The target is a transposase IS200-like domain-containing protein from Cyanophyceae.

Target sequence: MQKPKLKIFQRRLPHWELDGAVYFITFNTWEKLELSLEAREIVFNSCLFFDKNRYRIFVLVVMTNHVHLLIQPLLKSENEFWSLSNIMKSIKGYSAKQIPKVMKHLGTVWQDERYDRIIRNDEEFQQYWEYLRQNPVKAGLSSSPENYPFFWQLPE

Starting nanobody, numbered sequentially along the chain: QVQLQESGGGLVQAGGSLRLSCKASGISSRFEFNTWYRQAPGKERELVALINWYGQSVTVDSVKGRFTISRDNVQNTVYLEMNNLKPEDTAVYYCNAFSSSERDYYWGQGTQVTVSS

Folding the sequences together gives this model.
Amino acid sequence: MQKPKLKIFQRRLPHWELDGAVYFITFNTWEKLELSLEAREIVFNSCLFFDKNRYRIFVLVVMTNHVHLLIQPLLKSENEFWSLSNIMKSIKGYSAKQIPKVMKHLGTVWQDERYDRIIRNDEEFQQYWEYLRQNPVKAGLSSSPENYPFFWQLPE
Amino acid sequence: QVQLQESGGGLVQAGGSLRLSCKASGISSRFEFNTWYRQAPGKERELVALINWYGQSVTVDSVKGRFTISRDNVQNTVYLEMNNLKPEDTAVYYCNAFSSSERDYYWGQGTQVTVSS
């Protein structure tokens, strides 16, 4: 039986006006703190905690000292989307409380600043998706994208 | 609801093998991760292996090549196959799961593994 594999297939950017913008986001640990396996699981789960409620995640990868997301804020009310700032506070807040406990780490977990960029078209969406998918391989954390457990993509 | 039950522990001679099982009941959701931890007497609980829903897994260096984590999504069961067991593997082994839809973590009660020299 052939094992499931992460396939590159043509993904289309959601209709922006009706569904909100899609963002590529990177956020980093403070002073390059290296996240343990348990810490990476906590971060991964923190990202998915409000998935399909406050935002929709398309692609997520948790690296040893940074996280990449393709994410779309959802409606908070009739005319207002959840802000990136509130989304990031939710994701960082829980993990910032838990990671010091599991790693016996004193001090700050996350840098305050993040990188974000609006995804403008289908070509960019596919480029960033493949970038996230290949990130663990390029970093030497996995032999193939299929073997890295802290990678997630929205099912078809 | 959701309950996790470990089984398959016991007493084994060094060099031997055991297969631990973690069966989930009361489930209406999937688990994003399933994880095995162990706790030896007088020591803190430590992560041993984890596996995601798609079967992608990792083990810690101290058991790499000796332990294998796997899952059966039809049976809602996660396994830890332990080979070439050593006395330092003696511990209570716990399974743990995270469900994003339930927004919660679940723990089993643990199963004892004792490796005699």

Every structure and outcome here is a computer prediction of the interface, and none comes from the bench.

What happens on mutating the nanobody's glutamine 56 to tyrosine, in CDR2? The mutation is predicted to be neutral, so the starting design remains the template. Gln56 hydrogen-bonds to the backbone of target Glu146 and lies against Glu146, Tyr148 and Pro149. Tyrosine gives up the bond and rests on Glu146 and Asn147, which suggests that the glutamine side chain is dispensable.

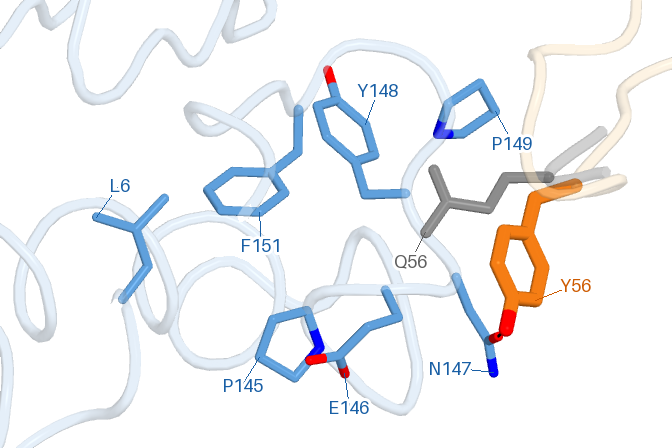
Glutamine 56 to tyrosine beside target residues including Glu146, Asn147, Tyr148 and Pro149, with the old side chain gray, the new one orange and the target blue. Only one of the repeated predictions is pictured each time, with dashes for its possible hydrogen bonds; the text goes by what most predictions agree on, which may be fewer bonds.

How does a mutant combining asparagine 52 to glutamate in CDR2 with phenylalanine 98 to leucine and arginine 103 to glutamine in CDR3 fare? It is far inferior by the score and is dropped. In the template, Asn52 bonds to the backbone of target Pro149, Phe98 touches target Asn45, and Arg103 lies on target Phe49 and Phe50. The mutant docks differently: Glu52 meets target Tyr131, Leu98 meets Glu124, and Gln103 sits by Arg117, Ile118 and Arg120. No single mutation can be blamed for the move.

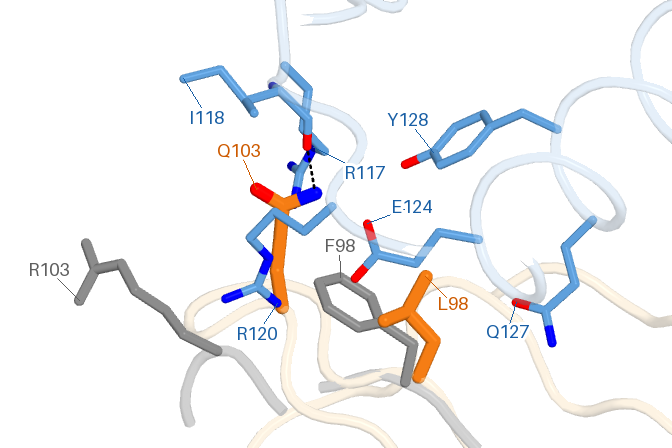
Arginine 103 to glutamine and phenylalanine 98 to leucine near target Arg117, Ile118, Arg120 and Glu124, with the old binder laid onto the new pose.

What about serine 100 to aspartate, in CDR3? Predicted binding is sharply reduced, and the template stands. Ser100 rests against target Leu48, whereas the mutant cannot be placed on the target with any certainty. A carboxylate held close to the main chain may be awkward beside Leu48 and the target's acidic Asp51, but there are no reliable contacts to confirm this.

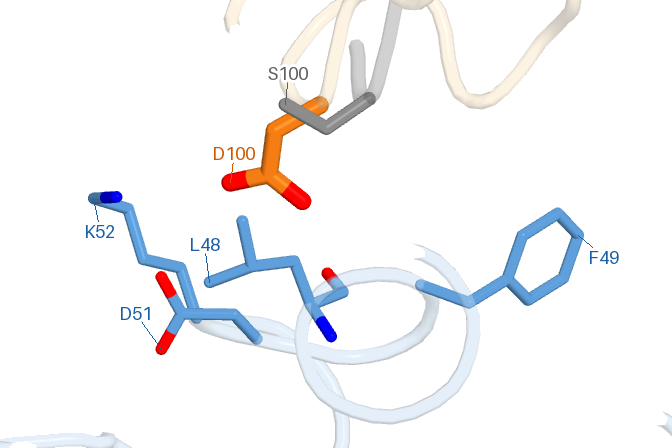
Serine 100 to aspartate near target Leu48, Phe49, Asp51 and Lys52.

What is the effect of phenylalanine 33 to methionine, in CDR1? This is predicted to improve binding greatly, and the mutant becomes the template. Phe33 touches target Glu41, Phe44, Pro149 and Phe150, and methionine keeps all but Pro149. Meanwhile the nanobody's Thr35 and Leu50 settle against Glu41, and its Tyr37 switches its hydrogen bond from target Glu38 to Glu41. A slim, flexible hydrophobic chain may let the surfaces close more snugly than a rigid ring does.

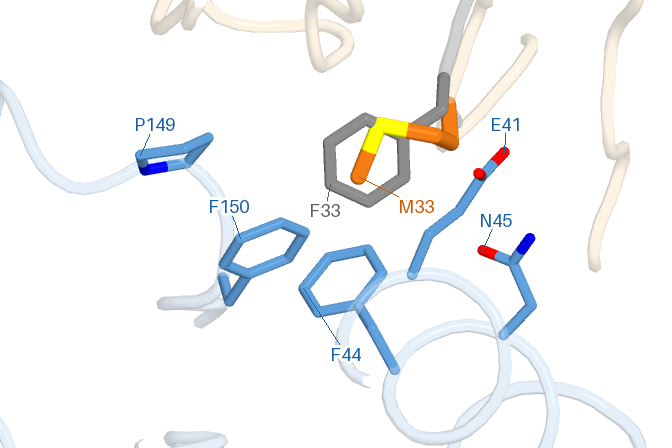
Phenylalanine 33 to methionine among target Glu41, Phe44, Asn45, Pro149 and Phe150.

Next door in CDR1, what does glutamate 32 to aspartate do? Predicted binding is essentially unchanged, and glutamate stays. Both acids touch target Leu48, but the shorter one lacks the hydrogen bond to target Trp152, so that bond seems to contribute little.

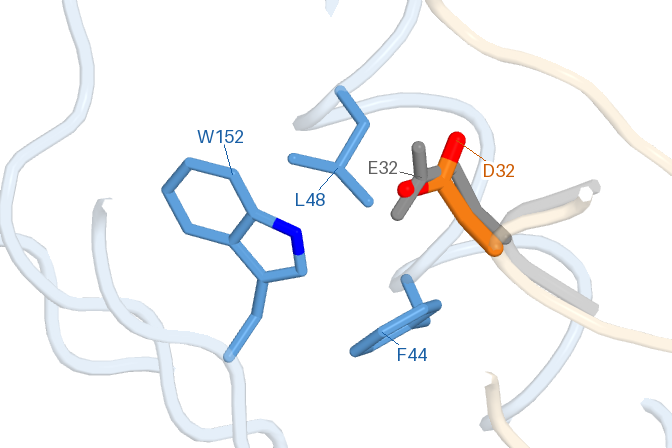
Glutamate 32 to aspartate beside target Phe44, Leu48 and Trp152.

What follows from threonine 35 to serine, valine 58 to tyrosine and arginine 103 to asparagine, one in each CDR? The combination is predicted to be strongly deleterious and is discarded. Ser35 keeps the hydrogen bond to target Glu41 but loses threonine's packing there. Tyr58 retains valine's contacts with target Leu37 and Pro149, adds Tyr148 and bonds to the backbone of Leu141. Asn103 hardly reaches target Phe49, Phe50 and Asn53, which the long arginine covers. The lost packing may outweigh the additions, though the three effects cannot be separated.

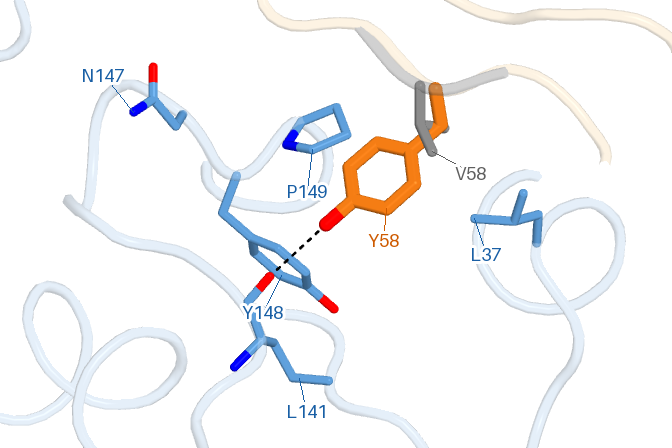
Valine 58 to tyrosine near target Leu37, Leu141, Tyr148 and Pro149.

How does phenylalanine 98 to asparagine, in CDR3, compare with the template? It is predicted to impair binding severely, so phenylalanine is kept. The ring spans target Asn45, Leu48 and Phe49, while asparagine reaches only Asn45, to which it hydrogen-bonds. One polar bond is apparently poor compensation for uncovering two hydrophobic side chains.

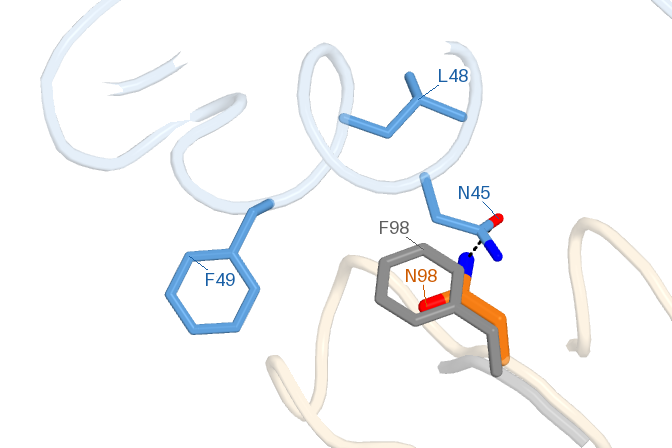
Phenylalanine 98 to asparagine against target Asn45, Leu48 and Phe49.

What if glutamine 56 to phenylalanine and valine 58 to phenylalanine in CDR2 accompany serine 100 to asparagine in CDR3? By the score this mutant is much inferior, and it goes no further. Phe56 touches target Glu146 and Asn147 but loses glutamine's backbone bond and its contacts with Tyr148 and Pro149. Phe58 adds target Tyr148 and Phe150 to valine's partners. Asn100 keeps serine's bond to the backbone of target Leu48 and gains one to Lys52. Two new rings may crowd CDR2, but the contacts do not establish a cause.

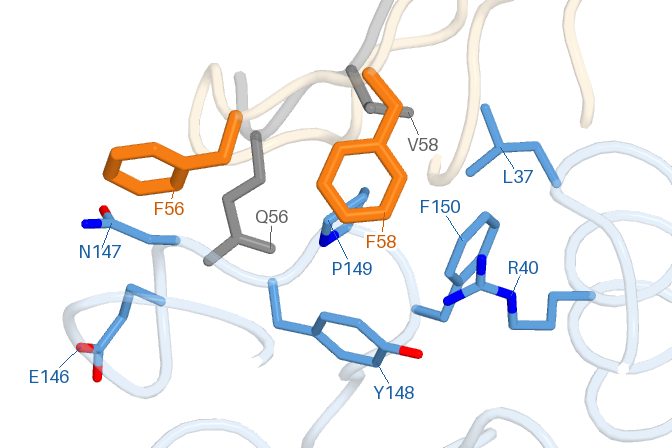
Glutamine 56 to phenylalanine and valine 58 to phenylalanine near target Leu37, Glu146, Asn147, Tyr148, Pro149 and Phe150.

Back in CDR1, what comes of methionine 33 to leucine? Predicted binding is reduced, and methionine remains. Leucine still touches target Glu41 and Phe44 but misses Phe150, and the nanobody's Leu50 comes away from Glu41. Taken with the phenylalanine result, this suggests that the position needs both reach and flexibility, beyond simply being hydrophobic.

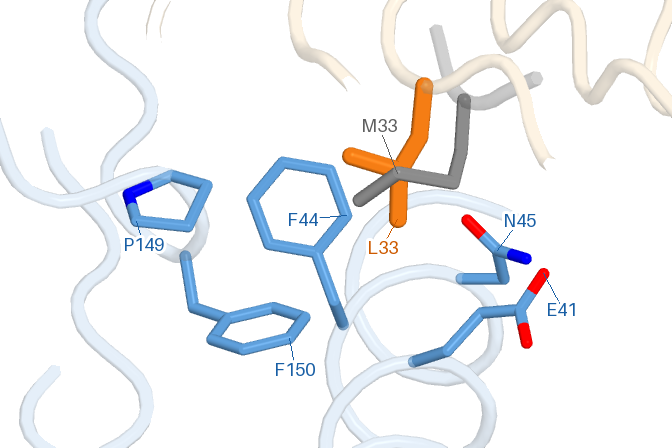
Methionine 33 to leucine among target Glu41, Phe44, Pro149 and Phe150.

What is the result of tyrosine 54 to threonine and valine 58 to alanine in CDR2, with tyrosine 105 to leucine in CDR3? The mutant is superior by the score, and all three mutations enter the template. Tyr54 only grazes target Gln153 and Tyr105 touches target Asn45, and neither replacement makes a lasting contact. Ala58 keeps target Leu37 but releases Pro149. The nanobody's Leu47 and Leu50 now reach Leu37 too, while its Met33 leaves target Glu41. Less bulk may let these leucines move in, though no one mutation can take the credit.

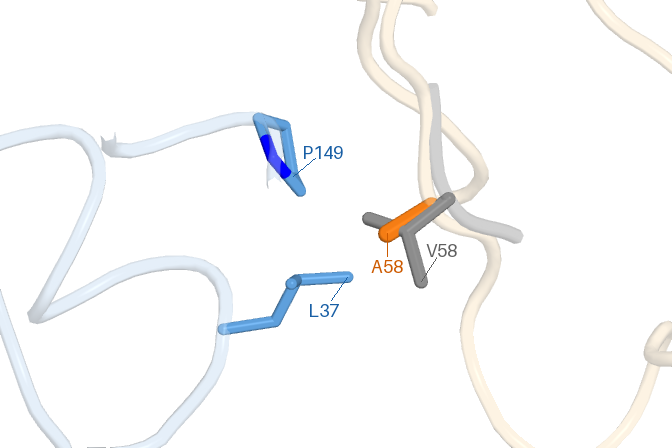
Valine 58 to alanine beside target Leu37 and Pro149.

What does glutamine 56 to glycine do to CDR2? It is predicted to be beneficial and is carried forward. Glutamine's packing along target residues 146 to 149 disappears, and the two main chains pair directly, nanobody Gly56 with target Glu146 and nanobody Ser57 with target Asn147. The nanobody's Asn52 also gains bonds to the backbone of target Tyr148 and Phe151. Glycine's small size and flexibility probably allow a closer approach than glutamine or an aromatic residue permits.

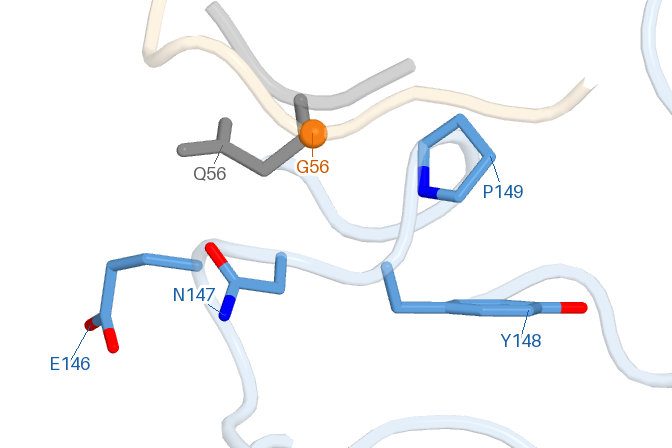
Glutamine 56 to glycine along target Glu146, Asn147, Tyr148 and Pro149.

In the same loop, how does asparagine 52 to aspartate turn out? Predicted binding falls steeply, so asparagine stays. Asn52 bonds to the backbone of target Tyr148, Pro149 and Phe151. Asp52 instead touches target Leu6 in an altered pose, and the main-chain pairing of nanobody Gly56 and Ser57 is lost. The likely reason is that an amide can donate hydrogen bonds to backbone carbonyls and a carboxylate cannot. This also fits the earlier mutant with glutamate here.

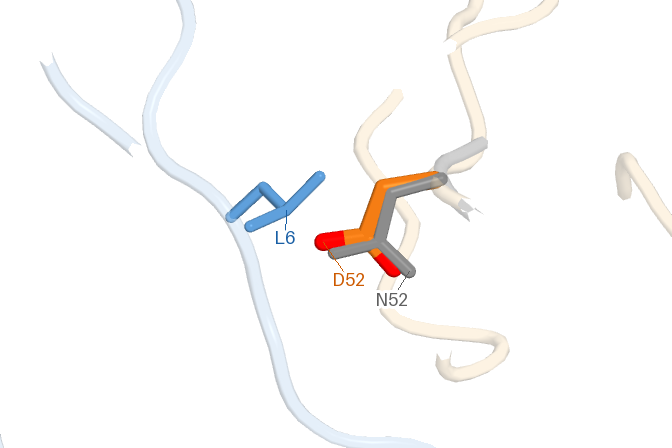
Asparagine 52 to aspartate near target Leu6, with the old binder laid onto the new pose.

What does serine 100 to glutamate bring to CDR3? The prediction is neutral, and serine is retained. Serine's bond to the backbone of target Leu48 gives way to a salt bridge with target Lys52, but the new acid also lies against target Asp51. These effects may cancel. Glutamate's extra reach could explain why it is tolerated when aspartate is not, although the two are tested on different templates.

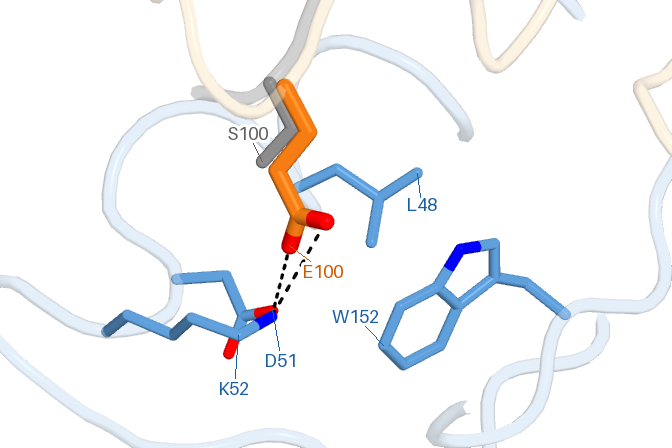
Serine 100 to glutamate near target Leu48, Asp51 and Lys52.

How does the design respond to threonine 59 to proline, in CDR2? Predicted binding is about the same, and the template is kept. Either residue merely brushes target Leu37, so the position seems peripheral. The nanobody's Leu50 gains a contact with Leu37, to no evident advantage.

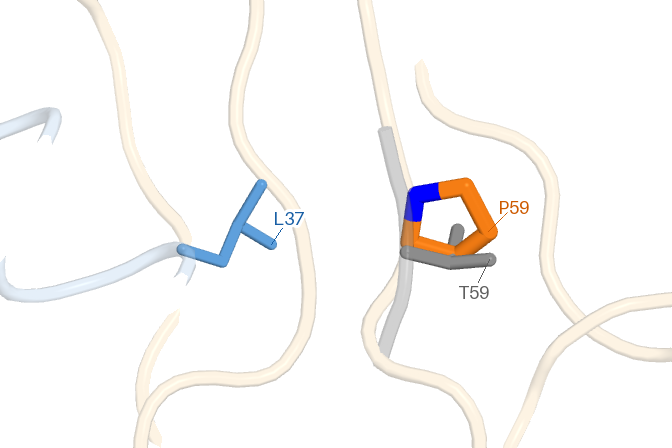
Threonine 59 to proline beside target Leu37.

What does glutamate 32 to aspartate do on the present template? The CDR1 mutation is again predicted to be neutral and is not adopted. This time aspartate keeps both the contact with target Leu48 and the hydrogen bond to Trp152, losing only the packing against Trp152. Either chain length appears to serve.

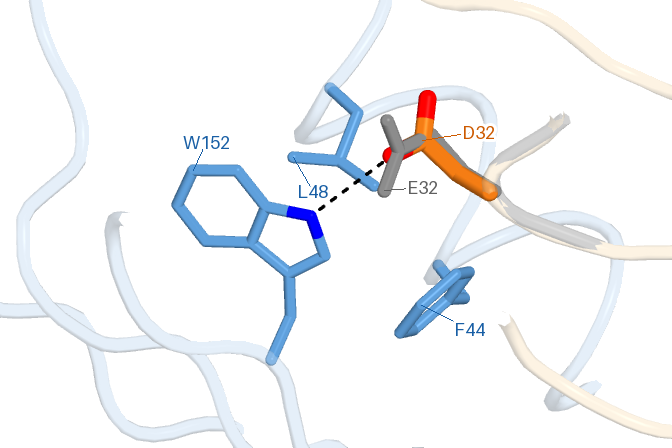
Glutamate 32 to aspartate near target Phe44, Leu48 and Trp152.

And what of threonine 54 to glycine, in CDR2? It leaves predicted binding much as it is, so threonine stays. Thr54 scarcely meets target Glu146, and glycine has no consistent partner. The nanobody's Asn52 loses its bond to the backbone of target Phe151, apparently at little cost.

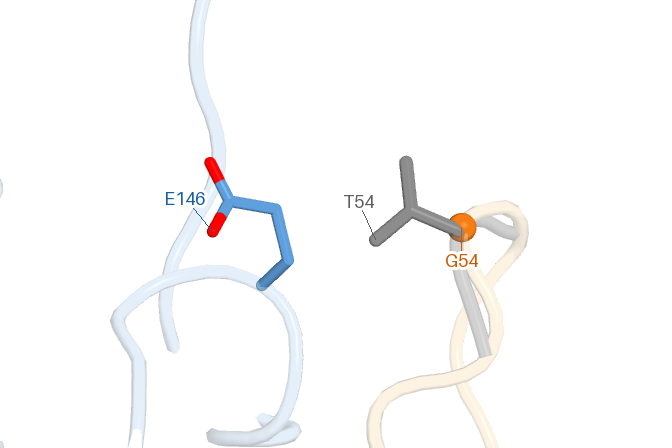
Threonine 54 to glycine near target Glu146.

The best design overall carries phenylalanine 33 to methionine, tyrosine 54 to threonine, glutamine 56 to glycine, valine 58 to alanine and tyrosine 105 to leucine. It is far superior to the starting nanobody by the score, and its interface is predicted with confidence.

Final sequence: QVQLQESGGGLVQAGGSLRLSCKASGISSRFEMNTWYRQAPGKERELVALINWTGGSATVDSVKGRFTISRDNVQNTVYLEMNNLKPEDTAVYYCNAFSSSERDLYWGQGTQVTVSS

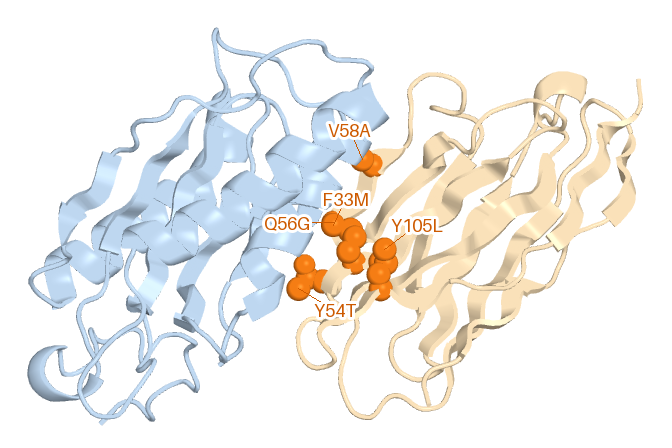
The whole final complex, with the target pale blue, the nanobody pale orange and the side chains that differ from the start as orange spheres.

Against this target, the predictions favor a long, flexible hydrophobic residue at nanobody position 33, where methionine meets target Phe44 and Phe150, and an aromatic ring at 98 to cover target Asn45, Leu48 and Phe49. In CDR2 they favor asparagine at 52 and glycine at 56, which together allow hydrogen bonds along the target's backbone from Glu146 to Phe151. A small residue at 58 and a long arginine at 103, over target Phe49 and Phe50, also look suitable, though both positions are tested only in combinations.

The modelled interface also has nanobody Thr35 and Tyr37 bonding to target Glu41, nanobody Leu47 and Leu50 supplying hydrophobic packing, and nanobody Glu44 pairing with target Lys104. Nanobody positions 32, 54 and 59 tolerate the single changes tried. The predictions argue against an acid at 52, aspartate at 100, a small polar residue at 98, phenylalanine or leucine at 33 and, less certainly, an aromatic ring at 58.